Interviewer: The target is the protein component of ribonuclease P: MQKRHRLGSQKRISQIHRQGQSAANGLLVVRLLPNDLDHNRYCFVVGKRVGKAVVRNKVKRRLRDAVRNADTAPGWDTIFIARRGAGEADFNRLRMATQNLMRRTPLGGPGDVSSQKPAHLDGTA

The starting nanobody is: QLQLVESGGGLVQAGGSMRLSCAASRNDGIYAIGWHRQAPGKQRELVAKILGSYIYYADSVKGRFTISRDNTKNTVYLQMNSLKVEDTAVYYCAAIEYRLRKMYWGQGTQVTVSS

Co-folded model of the target and the binder:
């Protein structure tokens, strides 16, 4: 994944965890916040609960591939978090799980932008 | 191709209010639209942005600024309340077109907050 699409700042990653919109399915959790860029940035978290290092590296590579090949709406900083079952999922299951979360979040593209209502300013506590 | 025209800037006393407007030449294909600002000697920073149904505010303006959109007029507003001298800057409207993933900028409007 190109350098400009990587989330590197620990401060930003922490902000996304605290304030980001969230969605989840059986294999993945996603959290995201808007950024000030014309493109997306990503962080992929694959913890020890997923498996040993070889399995974790394989899952991370597959998630990067699934995201790189997807058509996503720009302007988001996103964290993908692998859940325990991701280590046993084949690539097609991981890709479908990724696409499911993209459709359920702003990454899946805009709705009718001309008729959209503003989101609540600060409803999260 | 996409033109953004800001209006509403000027001089205001600290504690006052001001509303900026950004008229877009079209509405189709705009994924995100919002406001950036650049104070003298500082880098341009994001102030507020509408992305689909989501709204973002910088921490420095939360609770004081409100962004809104009137789709029938292709116009985005920034209502700025409880203004501080630190809010003095050139305010730019910016939009992201979805298909081309291209960012468009207005020419900016000066906001000056006097003590």

Where is the site?

Designer: It centres on target loops N35–D38 and D71–G75, with strand residues P34 and W76. Numbering is sequential along each chain, without an antibody scheme. All structures and outcomes here are computed, not measured.

Interviewer: What does the binder mutation I96L do in CDR3?

Designer: I96 has no contacts to describe, as the starting design lacks a reliable pose. The mutant scores far above it and becomes the parent. Leucine rests against target D38 and P74, perhaps fitting because it branches farther from the backbone.

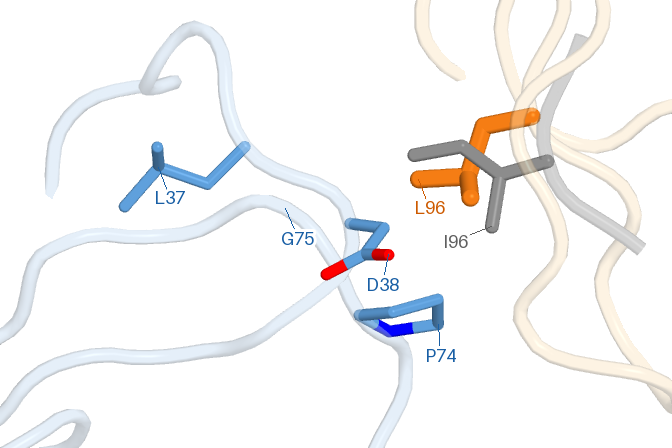
I96L beside target D38 and P74, with the old side chain gray, the new one orange and target residues blue. These views use one predicted model apiece and draw its polar contacts as dashes; the description keeps to bonds found in a majority of the models.

Interviewer: And A32G, in CDR1?

Designer: A32 has no consistent target contact. Predicted binding is improved, and the mutation is kept. Glycine makes none either, but binder L51 now meets target G75, so losing the methyl may let nearby loops settle differently.

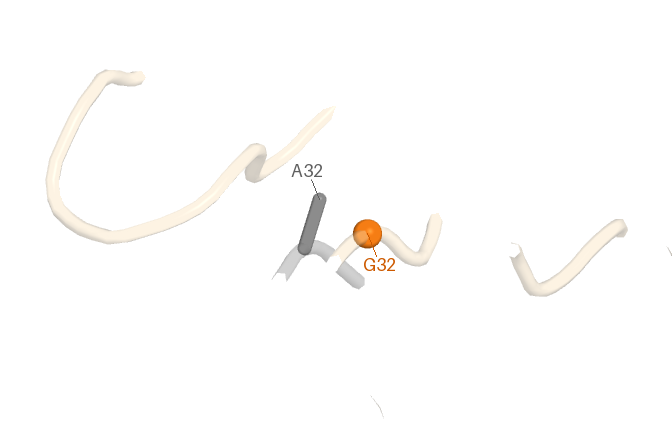
A32G, with no target residue close enough to draw.

Interviewer: What about Y98H?

Designer: This CDR3 tyrosine lies against target A73, P74 and P110. The mutant falls far below the parent and cannot be placed reliably. Histidine is probably too small and polar for that nonpolar patch.

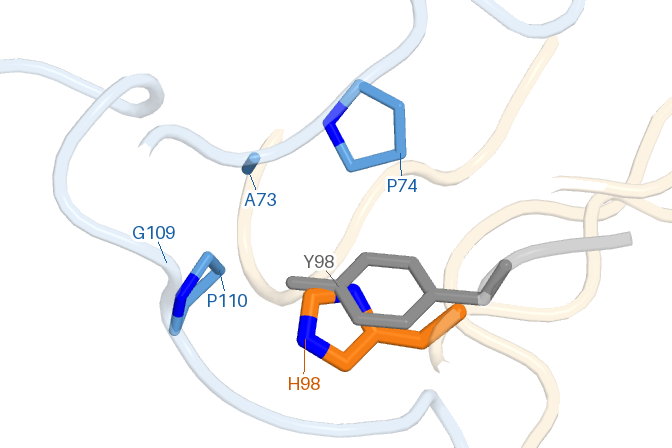
Y98H with target A73, P74 and P110.

Interviewer: And next door, E97H?

Designer: E97 has no stable partner on the target. Predicted binding is essentially unchanged, and the parent stays. Histidine finds no partner either, which may explain the tolerance.

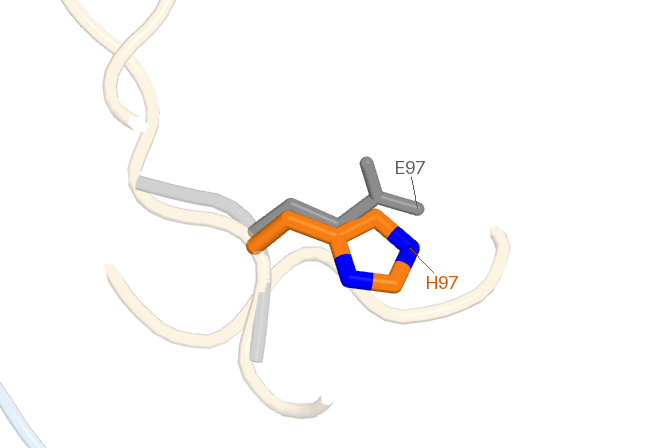
E97H, with no target residue within drawing range.

Interviewer: How does Y56R fare in CDR2?

Designer: Y56 hydrogen-bonds to target Q15 and leans on target P34. The mutant badly underperforms in silico, with no dependable pose. Arginine can donate hydrogen bonds, but likely cannot replace a ring against proline.

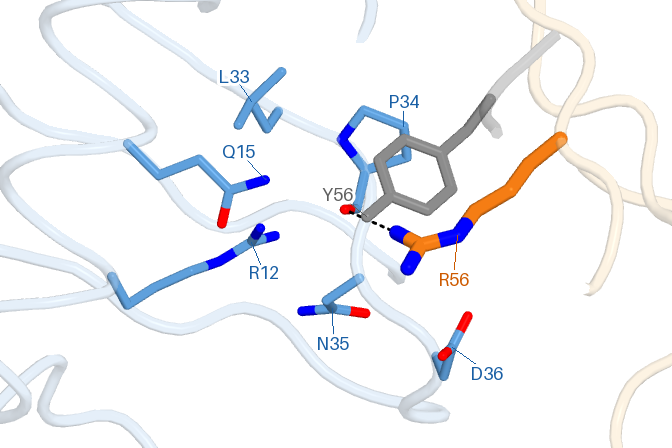
Y56R near target R12, Q15 and P34.

Interviewer: Suppose Y54N and Y56H come together?

Designer: Both CDR2 tyrosines touch target P34, with Y54 also reaching target W76 and Y56 bonding to target Q15. Predicted binding is greatly reduced. The pose shifts, leaving asparagine only target W76 and histidine only target P34. The shorter side chains seem unable to span their partners, though neither can be blamed alone.

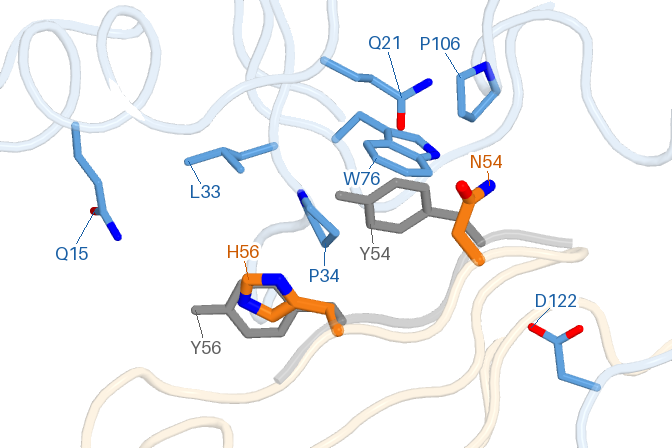
Y54N and Y56H with target Q15, P34 and W76.

Interviewer: What happens with R101D?

Designer: In CDR3, R101 forms a salt bridge with target D71, hydrogen-bonds to the target's T72 backbone and contacts its P74. The mutant scores far below the parent. No trustworthy pose emerges, plausibly because aspartate is short and repels target D71.

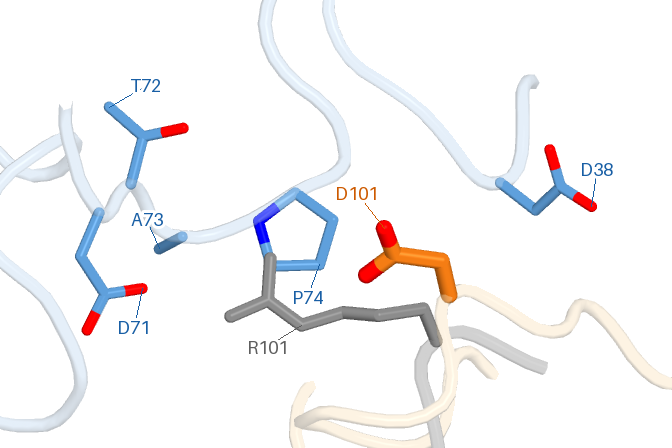
R101D with target D71, T72 and P74.

Interviewer: And Y31F with L51I?

Designer: Y31, in CDR1, covers target A73, P74 and P110 and hydrogen-bonds to target W76. L51, in CDR2, sits against target P34, G75 and W76. Predicted binding drops sharply, and the pose becomes uncertain. The missing hydroxyl, the altered branching or both could be responsible.

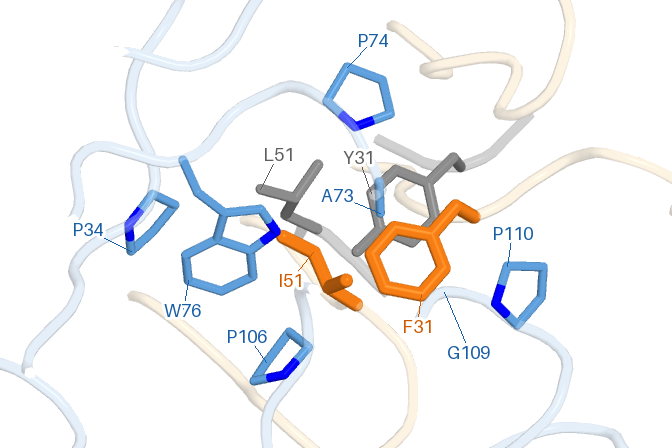
Y31F and L51I among target P34, P74, W76 and P110.

Interviewer: What of L51V with Y54N?

Designer: Both original residues contact target P34 and W76, and L51 adds target G75. This pair heavily underperforms in silico. In a shifted pose, valine loses target G75 and asparagine loses target P34, suggesting that this surface needs larger side chains, although the two effects aren't separated.

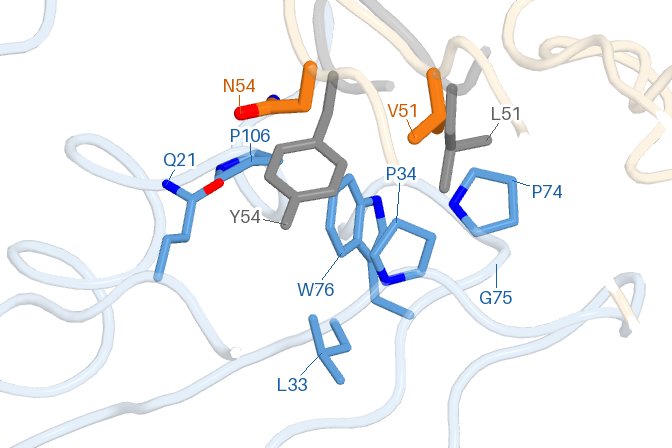
L51V and Y54N with target P34, G75 and W76.

Interviewer: How about Y31M plus L96S?

Designer: Y31 bonds to target W76 and covers the nonpolar patch, while L96 meets target D38 and P74. The mutant lands far below the parent, without a credible pose. Together the mutations probably strip too much packing from around target P74.

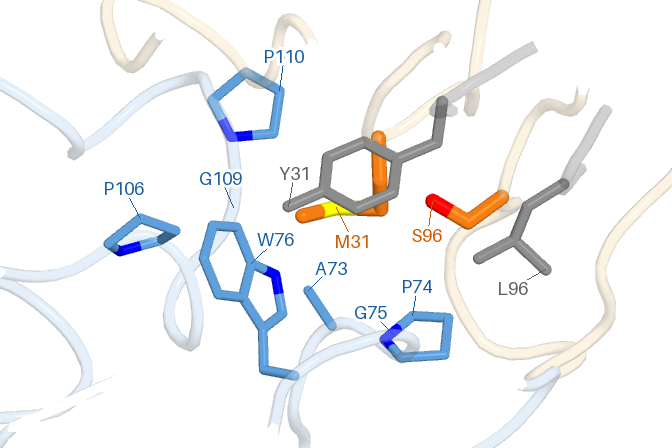
Y31M and L96S near target A73, P74 and W76.

Interviewer: What if L96I restores the isoleucine, now that G32 is present?

Designer: That replaces the leucine lying on target D38 and P74, and predicted binding is much reduced. Isoleucine keeps only target P74, and binder L51 loses target G75. Since the two side chains are isomers, shape appears to be what matters.

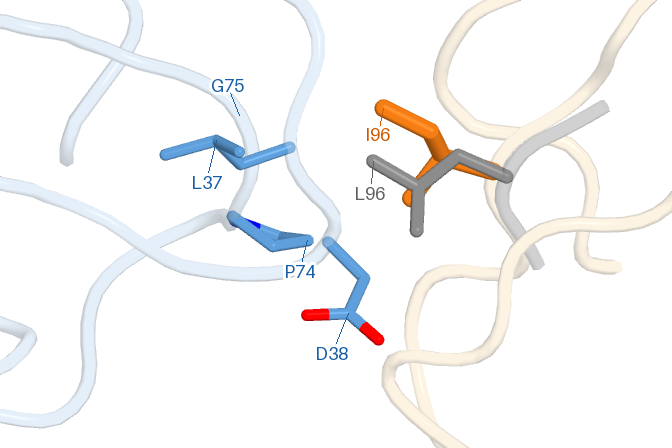
L96I with target D38, P74 and G75.

Interviewer: And Y98F?

Designer: The tyrosine rests on target A73, P74 and P110. This mutant scores below the parent. Phenylalanine touches the same residues, so the contacts don't explain why the hydroxyl helps.

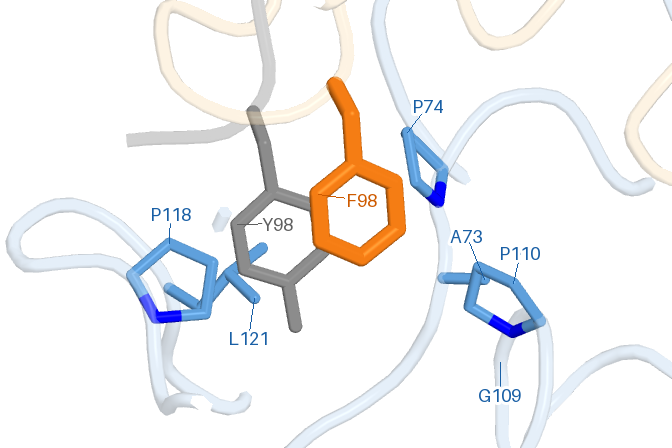
Y98F with target A73, P74 and P110.

Interviewer: What comes of S53G with E97H?

Designer: Neither S53, in CDR2, nor E97 engages the target consistently. The mutant outperforms the parent in silico, and both mutations carry forward. Glycine just grazes target P118, while histidine still has no partner. Because E97H alone is neutral, S53G is the likelier cause, perhaps by easing a backbone turn.

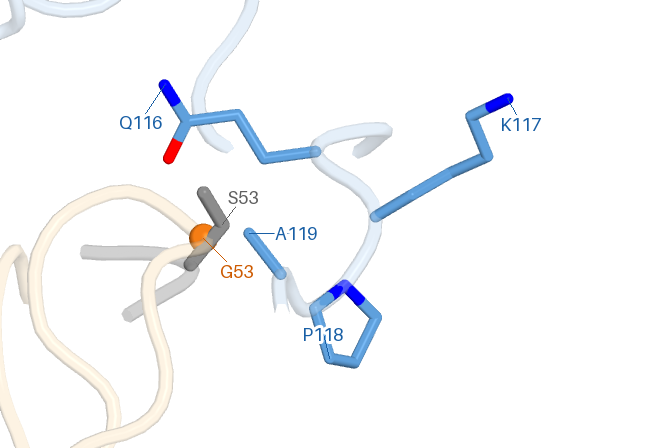
S53G near target K117, P118 and A119.

Interviewer: And its neighbour, G52M?

Designer: G52 has no lasting target contact. Predicted binding is strongly reduced. Methionine reaches target P106, G109 and P110, while binder Y31 gains a hydrogen bond to the target's P74 backbone and loses target A73. The added bulk may disturb how Y31 sits, despite the extra contacts.

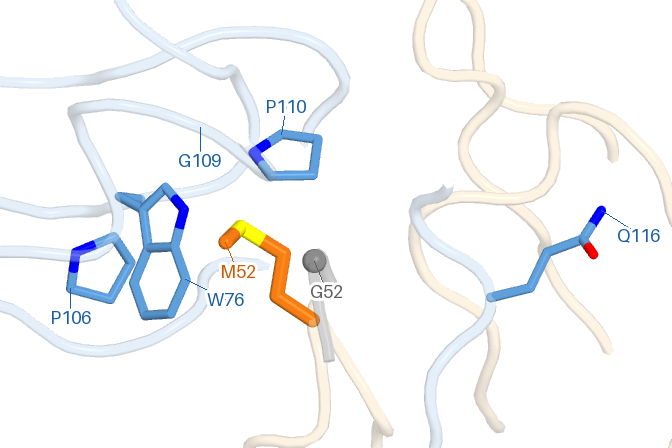
G52M with target P106, G109 and P110.

Interviewer: What about G53W with L96A?

Designer: G53 only brushes target P118, whereas L96 presses on target D38 and P74. The mutant scores far below the parent and has no convincing placement. Tryptophan might strain the turn, alanine might leave a gap, or both.

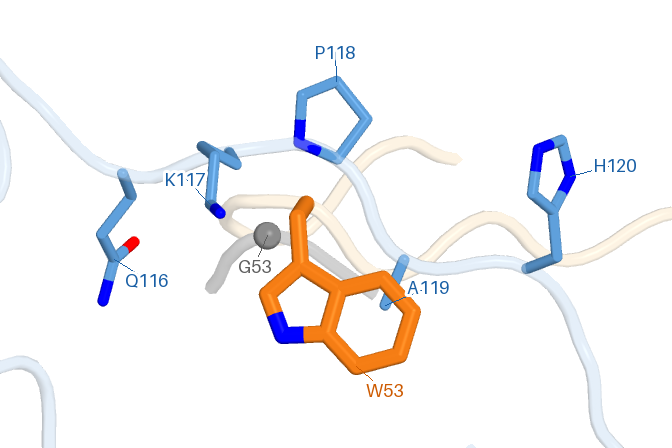
G53W laid onto the parent's pose, near target K117, P118 and A119.

Interviewer: How does R101M do?

Designer: The arginine engages target D71, T72 and P74. In silico, the mutant underperforms by a wide margin. Methionine retains the contact with target P74 but neither the salt bridge nor the hydrogen bond. Taken with R101D, this suggests that a long side chain is insufficient without the positive tip.

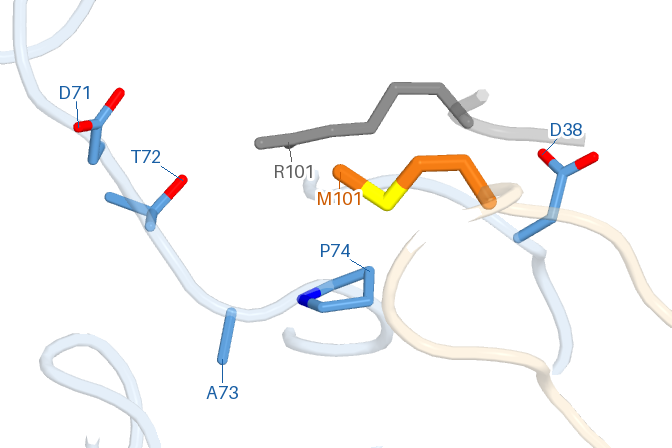
R101M with target D71, T72 and P74.

Interviewer: And I55Y with M103F?

Designer: I55, in CDR2, has no regular target partner, and M103, in CDR3, touches target L37. Predicted binding is reduced. Tyrosine reaches target P118 and A119, and phenylalanine spans target D36, L37 and D38. The added contacts don't explain the decline, and neither mutation is isolated.

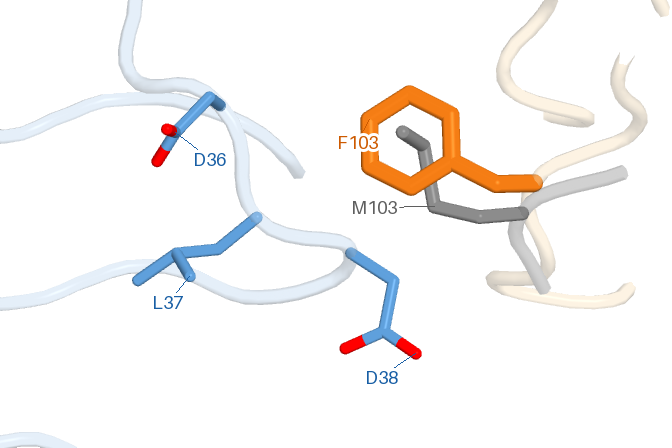
M103F with target D36, L37 and D38.

Interviewer: Which design comes out best overall?

Designer: The one carrying A32G, S53G, I96L and E97H. It scores far above the start and has a confidently predicted interface: QLQLVESGGGLVQAGGSMRLSCAASRNDGIYGIGWHRQAPGKQRELVAKILGGYIYYADSVKGRFTISRDNTKNTVYLQMNSLKVEDTAVYYCAALHYRLRKMYWGQGTQVTVSS

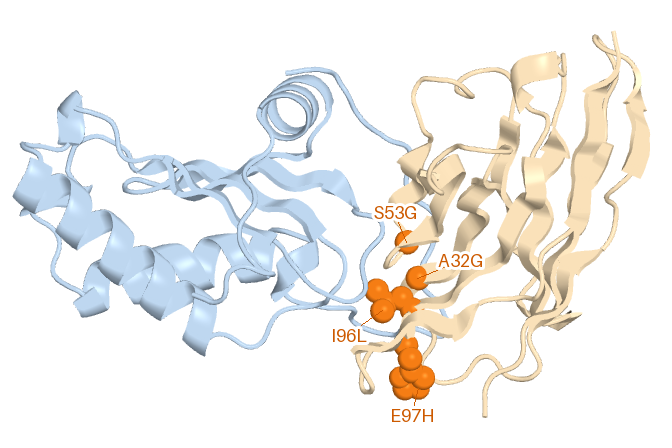
The final complex, with the target pale blue, the binder pale orange and side chains that differ from the start as orange spheres.

Interviewer: So what does this target want from a binder?

Designer: The predictions favor tyrosines and leucines around the target's prolines. Binder Y31, L96 and Y98 surround target P74, while binder L51, Y54 and Y56 gather on target P34. Single mutations support tyrosine at 56 and 98 and leucine at 96, whereas the evidence for 31, 51 and 54 comes from pairs.

They also favor arginine at binder position 101, facing target D71, and glycine at 32, 52 and probably 53. Binder K49 bonds to the target's N35 backbone and binder D59 pairs with target R18 and Q19, though neither is tested by mutation.

The changes to avoid are shrinking the contacting rings, swapping the leucines for shorter or beta-branched residues, removing the positive charge at 101 and crowding the CDR2 glycines. Touching more of the target does not by itself improve predicted binding.